# Fitting a helical minibinder to FlbY

The binding site on FlbY, a flagellar basal-body protein from Alphaproteobacteria, mixes greasy side chains with charged and polar ones across a helical surface. A binder must cover the former while giving the latter either partners or access to water.

Target, possibly a single domain: MNAASNAANNASNRVKDLIVITGRLADLLTRENRALREHRTPDVTALLEEKNTLSRVYESRVHRLSKISEKPQIMTQVNADLRERLRNLGEKVNGLMEDNAKLLKSAIEANRRVVEAIAEAVKSGQPGPGTYSANGSVDAGGNTAASQTTPISVNRSL

Starting 63-residue minibinder: EEEEEDDDGDDDDDEIKEFIFQIIVELVFFKFWRAAARGDDDGDGVIERARRLLRKLRRHLFK

All structures and binding effects here are computed, not measured, and may be mistaken.

The binder's first helix supplies most of the contacts, including those from Glu15 to Trp33, while its second carries Arg51. Changes always refer to the binder, and target residues are marked as such. Each round modifies the template, the best design so far.

## Round 1: p.Ile16Tyr and p.Gln22His

Problem: Ile16 rests against target Thr76 and Arg83, and Gln22 against target Arg87. Should these changes go into affinity maturation?

Solution: No; they are predicted to undermine binding severely. No reliable bound arrangement emerges. The rings may be hard to accommodate, but either change could be responsible.

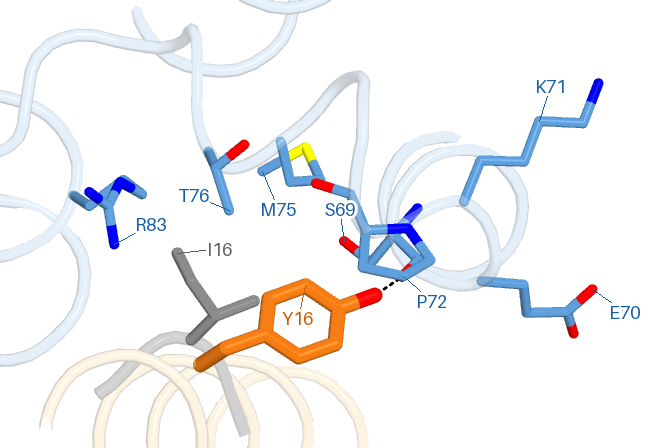
The p.Ile16Tyr site near target Pro72, Thr76 and Arg83, with the old side chain gray, the new one orange and target residues blue. These views use one predicted model apiece and draw its polar contacts as dashes; the description keeps to bonds found in a majority of the models.

## Round 2: p.Ile16Tyr, p.Leu27Val and p.Arg34Pro

Problem: Ile16 meets target Thr76 and Arg83, Leu27 meets target Val62 and His63, and Arg34 has no steady partner. Does this variant bind more tightly or more loosely than the template?

Solution: Far more loosely, by prediction, and its placement is uncertain. Tyr16 is again a suspect, but valine favors helices less than leucine, and proline removes a backbone hydrogen bond within a helix.

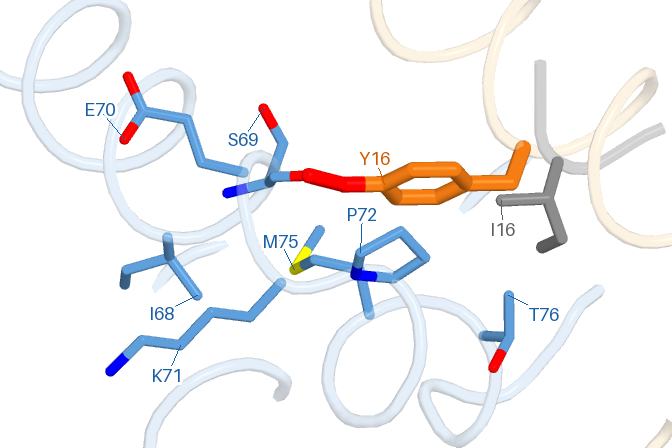
The p.Ile16Tyr site with target Ser69, Pro72, Met75 and Thr76.

## Round 3: p.Arg34Met

Problem: Arg34 makes no lasting contact with the target. Does binding get better or worse with methionine?

Solution: Most likely neither, as modelled, so the template stays. Met34 also lacks a partner, although Gln22 now touches target Gly90. The charge at position 34 seems dispensable.

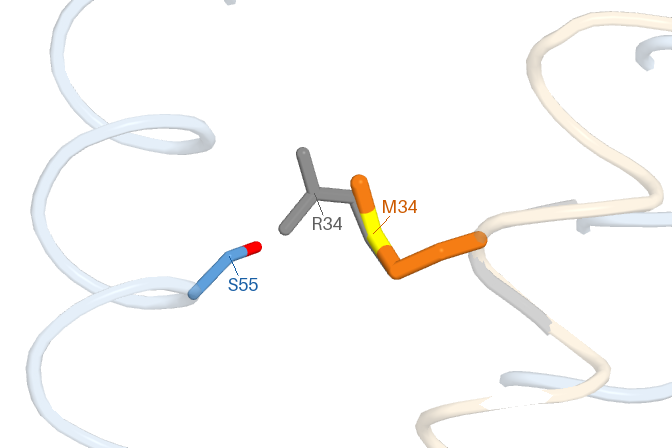
The p.Arg34Met site beside target Ser55.

## Round 4: p.Glu26Leu

Problem: Glu26 hydrogen-bonds to target Tyr58 and lies against target Val62 and Gly90. Should leucine be adopted?

Solution: Yes; it is predicted to boost binding, and this variant becomes the template. Leu26 gives up the hydrogen bond, keeps the other contacts and adds target Leu86. Stripping water from a carboxylate in such nonpolar surroundings probably costs more than the hydrogen bond repays.

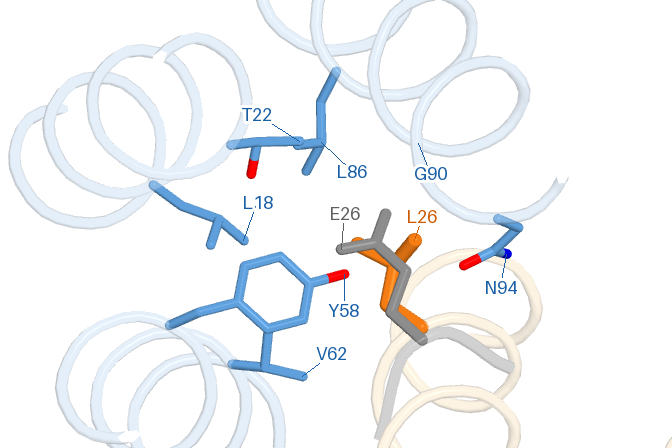
The p.Glu26Leu site among target Tyr58, Val62, Leu86 and Gly90.

## Round 5: p.Trp33Leu and p.Arg51Gln

Problem: Trp33 nestles against target Leu29, Lys51 and Met97 and hydrogen-bonds to target Asn100. The binder's Arg51 forms a salt bridge with target Glu98. Is the variant's grip tighter or looser?

Solution: Much looser in the prediction, with no dependable complex. Leucine lacks the indole's breadth and hydrogen-bond donor, and glutamine cannot form a salt bridge. Either loss could matter.

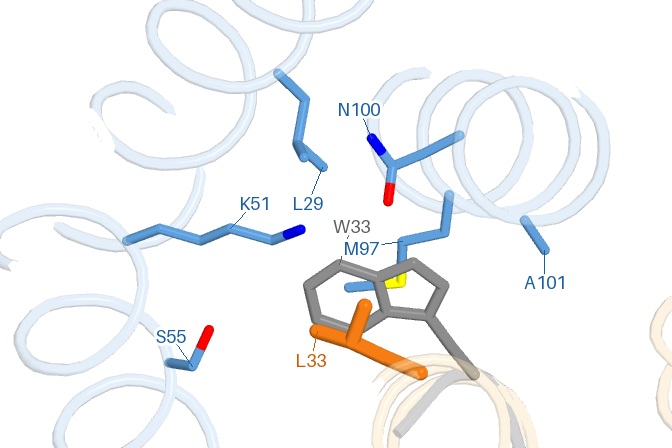
The p.Trp33Leu change laid onto the earlier pose, with target Leu29, Lys51, Met97 and Asn100.

## Round 6: p.Arg34Met

Problem: In the current template, Arg34 hydrogen-bonds to target Asn52. Does methionine now help or hurt?

Solution: Most likely neither; computed binding holds level and the template is kept. Met34 finds no steady contact. The lost hydrogen bond may be worth little because water can replace it.

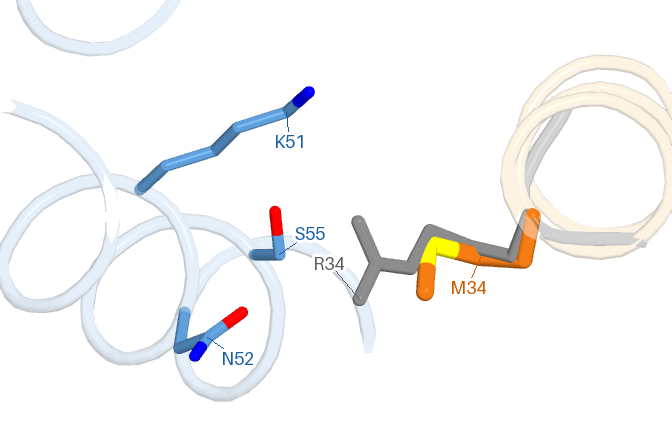
The p.Arg34Met site near target Lys51, Asn52 and Ser55.

## Round 7: p.Gln22Ser

Problem: Gln22 leans on target Arg87. Does serine merit inclusion?

Solution: It is optional; predicted binding seems unaffected, and Gln22 stays. Ser22 still touches target Arg87, as Phe19 now does, while Glu15 loses its salt bridge to target Arg83 and Leu26 loses target Leu86. A small polar residue apparently suffices here.

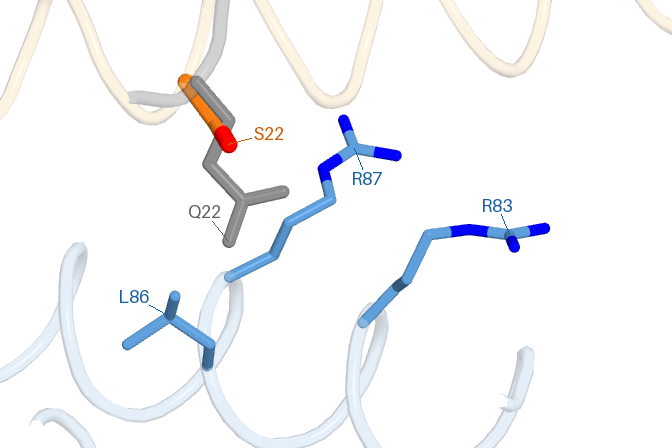
The p.Gln22Ser site with target Arg83, Leu86 and Arg87.

## Round 8: p.Ile20Thr, p.Ile23Phe and p.Trp33Lys

Problem: Ile20 covers target Ser69 and Pro72, and Ile23 covers target Leu65 and Ser66. Trp33 contacts target Leu29, Lys51, Met97 and Asn100. Does the variant hold more tightly or more loosely?

Solution: Far more loosely, according to a prediction that settles on no clear position for the binder. Threonine offers less nonpolar surface, phenylalanine may crowd its site, and lysine would bring positive charge near target Lys51. Their effects cannot be separated.

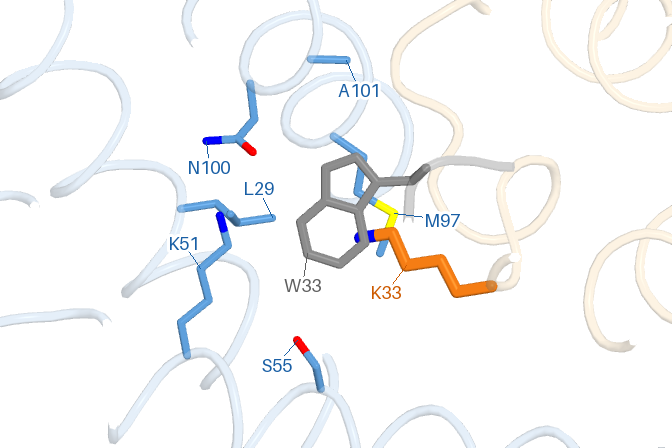
The p.Trp33Lys change laid onto the earlier pose, with target Leu29, Lys51, Met97 and Asn100.

## Round 9: p.Leu27Thr and p.Asp44Glu

Problem: Leu27 sits against target Val62, while Asp44 only grazes target Lys102 and Lys105. Does binding improve or worsen?

Solution: It most likely worsens greatly, as modelled. The binder shifts: Thr27 hydrogen-bonds to target Tyr58 and Glu44 pairs with target Lys105, but Ile20 leaves target Ser69 and Pro72, and Gln22 leaves target Arg87. The new contacts apparently fail to compensate for the disturbed fit.

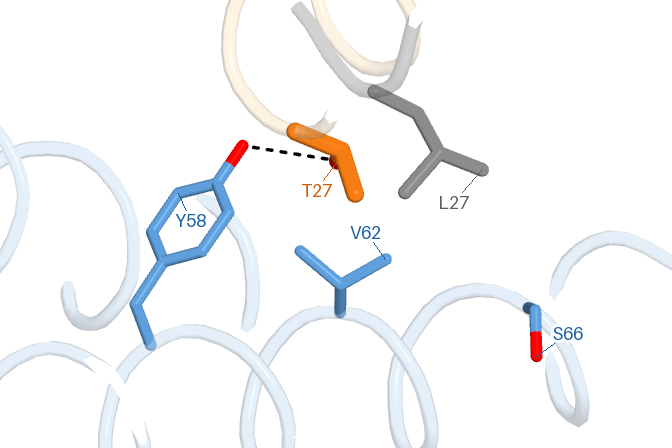
The p.Leu27Thr site with target Tyr58, Val62 and Ser66.

## Round 10: p.Gln22Phe and p.Leu26Phe

Problem: Gln22 touches target Arg87, and Leu26 fits among target Val62, Leu86 and Gly90. Should these phenylalanines go forward?

Solution: No; they are expected to weaken binding drastically, and no credible docking results. One helical turn apart, the rings may together or singly overfill the space near target Gly90.

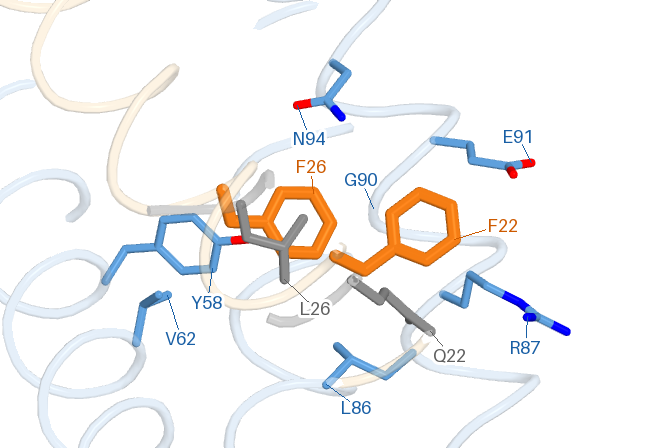
The p.Leu26Phe and p.Gln22Phe sites with target Val62, Leu86, Arg87 and Gly90.

## Round 11: p.Asp12Arg

Problem: Asp12 has no steady target contact. Does reversing its charge tighten or loosen binding?

Solution: Neither; the variant is predicted to bind about as well, and the template stands. Arg12 is also unpartnered, probably too distant for its charge to matter.

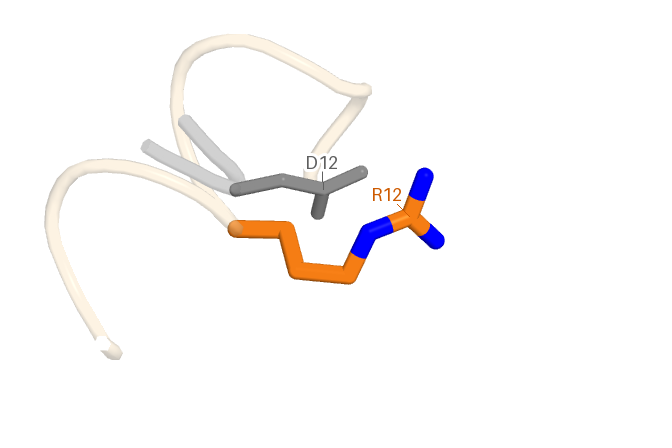
The p.Asp12Arg site, with no target residue close enough to draw.

## Round 12: p.Phe29Met and p.Phe30Gln

Problem: Phe29 abuts target Asn94, and Phe30 spans target Ser55, Tyr58 and Glu59. Is binding better or worse with both replaced?

Solution: Most likely neither, by computation, so the template remains. Met29 adds target Glu98, and Gln30 loses target Ser55. Trp33 picks up target Leu25 and Ser55, and Arg34 pairs with target Glu59. These fairly polar surroundings may not need aromatic rings, though gains and losses could be cancelling.

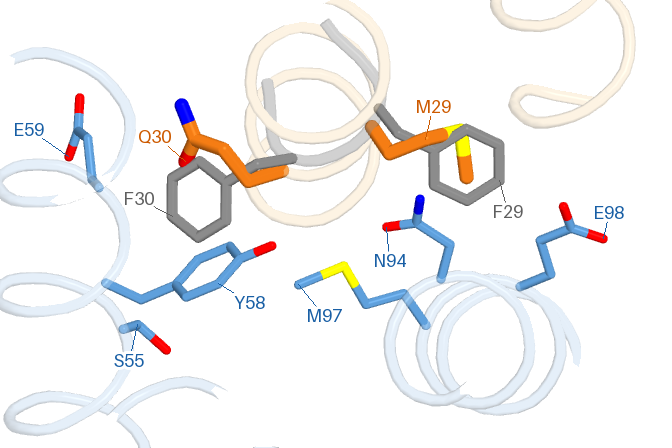
The p.Phe30Gln and p.Phe29Met sites with target Tyr58, Glu59, Asn94 and Glu98.

## Round 13: p.Phe29Leu and p.Ala37Glu

Problem: Phe29 contacts target Asn94, and Ala37 just brushes target Leu104. Is this pair worth including?

Solution: It is optional; modelled binding seems unaffected, and the pair is set aside. Leu29 keeps target Asn94, while Glu37 meets target Leu104 and forms a salt bridge with target Lys51. That bridge may barely repay the water displaced from its charges.

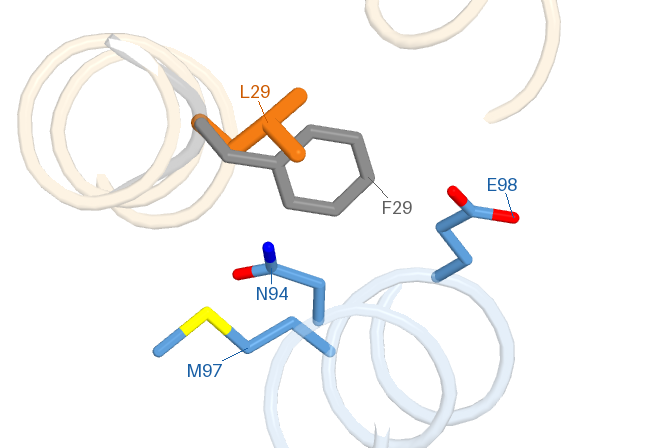
The p.Phe29Leu site with target Asn94, Met97 and Glu98.

## Round 14: p.Gln22Ile

Problem: Gln22 lies alongside target Arg87. Does isoleucine make binding tighter or looser?

Solution: Much looser, the prediction says, and no convincing complex forms. Since serine is tolerated, the length of glutamine seems inessential. Isoleucine's branching near the backbone, or its lack of polarity, may be the trouble, and the histidine and phenylalanine variants are consistent with limited room.

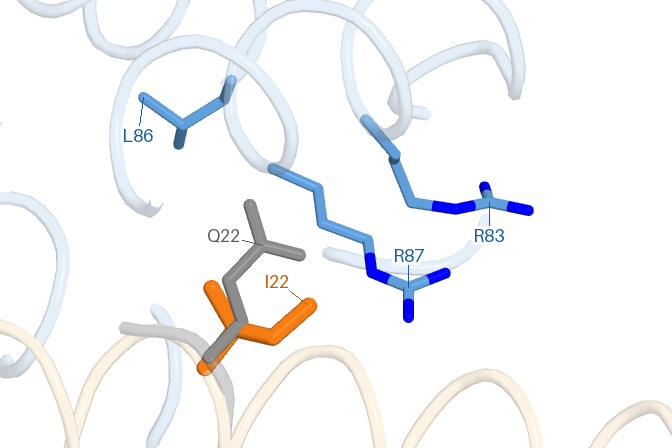
The p.Gln22Ile change laid onto the earlier pose, with target Arg83, Leu86 and Arg87.

## Round 15: p.Asp12Arg, p.Arg34Met and p.Gly43Pro

Problem: Asp12 has no partner, Arg34 hydrogen-bonds to target Asn52, and Gly43 skims target Lys105. Does binding get worse or better?

Solution: Better, most likely, as computed, and all three changes enter the template. Arg12 and Met34 make no steady contacts, but Pro43 presses against target Ala101 and Lys105, and Asp44 gains a salt bridge to target Lys102. The first two changes are each neutral alone, which points to proline, though a joint effect remains possible. At the start of the second helix, its ring may stiffen the backbone while adding nonpolar contact.

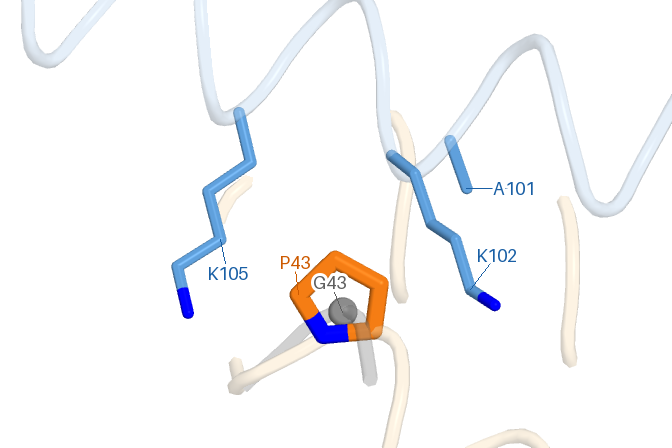
The p.Gly43Pro site with target Ala101, Lys102 and Lys105.

## Round 16: p.Asp44Ser

Problem: Asp44 now forms a salt bridge with target Lys102. Should serine take its place?

Solution: It is optional; predicted binding is essentially unchanged, and Asp44 stays. Ser44 scarcely reaches target Lys102, suggesting that the bridge contributes little.

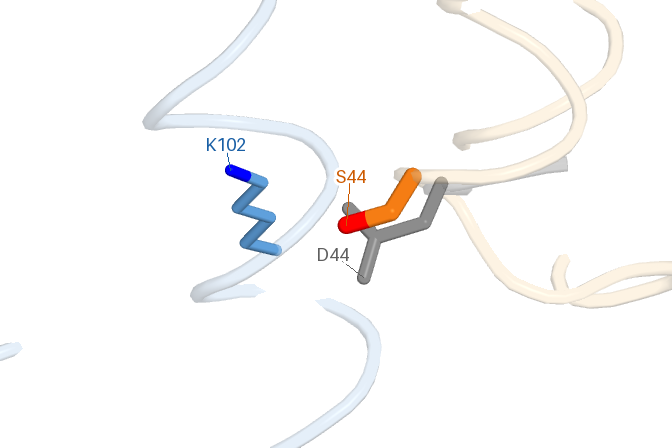
The p.Asp44Ser site beside target Lys102.

## Round 17: p.Phe29Met and p.Ala37Ser

Problem: Phe29 now contacts target Asn94, Met97 and Glu98, while Ala37 grazes target Leu104. Does the variant bind more tightly or more loosely?

Solution: More tightly, by prediction, and it becomes the template. Met29 retains target Asn94 and Glu98, Ser37 still only grazes target Leu104, and Trp33 loses a hydrogen bond to the backbone of target Met97. These contacts do not explain the gain, and neither change is tested alone.

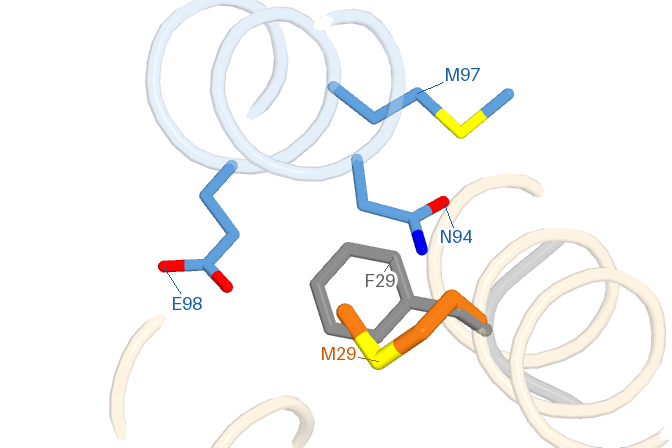
The p.Phe29Met site with target Asn94, Met97 and Glu98.

## Round 18: p.Ile24Tyr, p.Phe30Ile and p.Gly45Glu

Problem: Ile24 and Gly45 have no steady partners, while Phe30 covers target Ser55, Tyr58 and Glu59. Does binding strengthen or weaken?

Solution: It most likely weakens sharply, as modelled. The binder moves, with Tyr24 meeting target Val62, Ile30 reaching target Leu25 and Met97, and Glu45 unpartnered. Leu26 loses target Val62 and Leu86. Tyr24 may displace it, or branched Ile30 may fit poorly where glutamine is tolerated.

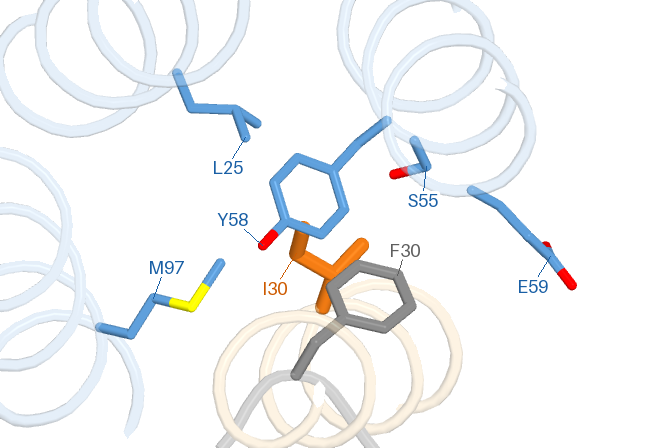
The p.Phe30Ile site with target Leu25, Ser55, Tyr58, Glu59 and Met97.

## The resulting design

The best design comes from round 17 and carries p.Asp12Arg, p.Glu26Leu, p.Phe29Met, p.Arg34Met, p.Ala37Ser and p.Gly43Pro. It is predicted to bind far better than the starting design, with a confidently modelled interface.

Final sequence: EEEEEDDDGDDRDDEIKEFIFQIIVLLVMFKFWMAASRGDDDPDGVIERARRLLRKLRRHLFK

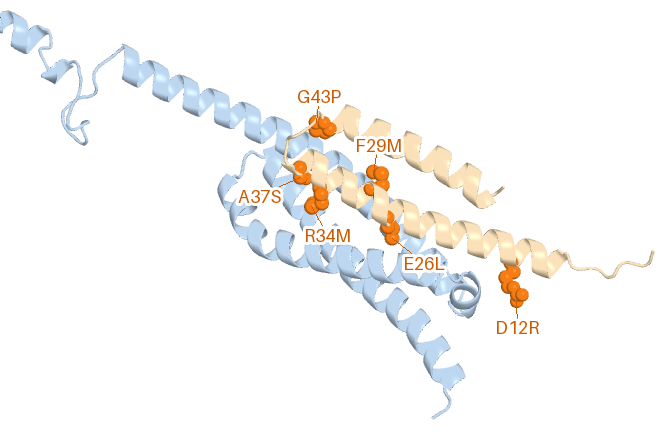
The final complex, with the target pale blue, the binder pale orange and side chains that differ from the start as orange spheres.

## What FlbY wants from a binder

The predictions favor a nonpolar stripe along the first helix, formed by Ile16, Phe19, Ile20, Ile23, Leu26 and Leu27. The clearest lesson is at position 26, where leucine suits target Val62, Leu86 and Gly90 better than glutamate does. They also favor keeping Trp33 against target Leu29, Lys51, Met97 and Asn100, though it is only ever replaced alongside other changes.

Position 22 accepts polar glutamine or serine. Positions 29 and 30 seem more forgiving, with methionine and phenylalanine in the best design. On the second helix, the predictions favor Pro43 against target Ala101 and Lys105, and retain Ile47 and Arg51 beside target Glu98. Charges at positions 12, 34 and 44 appear to matter little.

They disfavor isoleucine at 22 and combinations that put new aromatic rings at 16, 22, 23, 24 or 26, or threonine at 20 or 27. An extra hydrogen bond or salt bridge is not expected to make up for unseating the nonpolar stripe.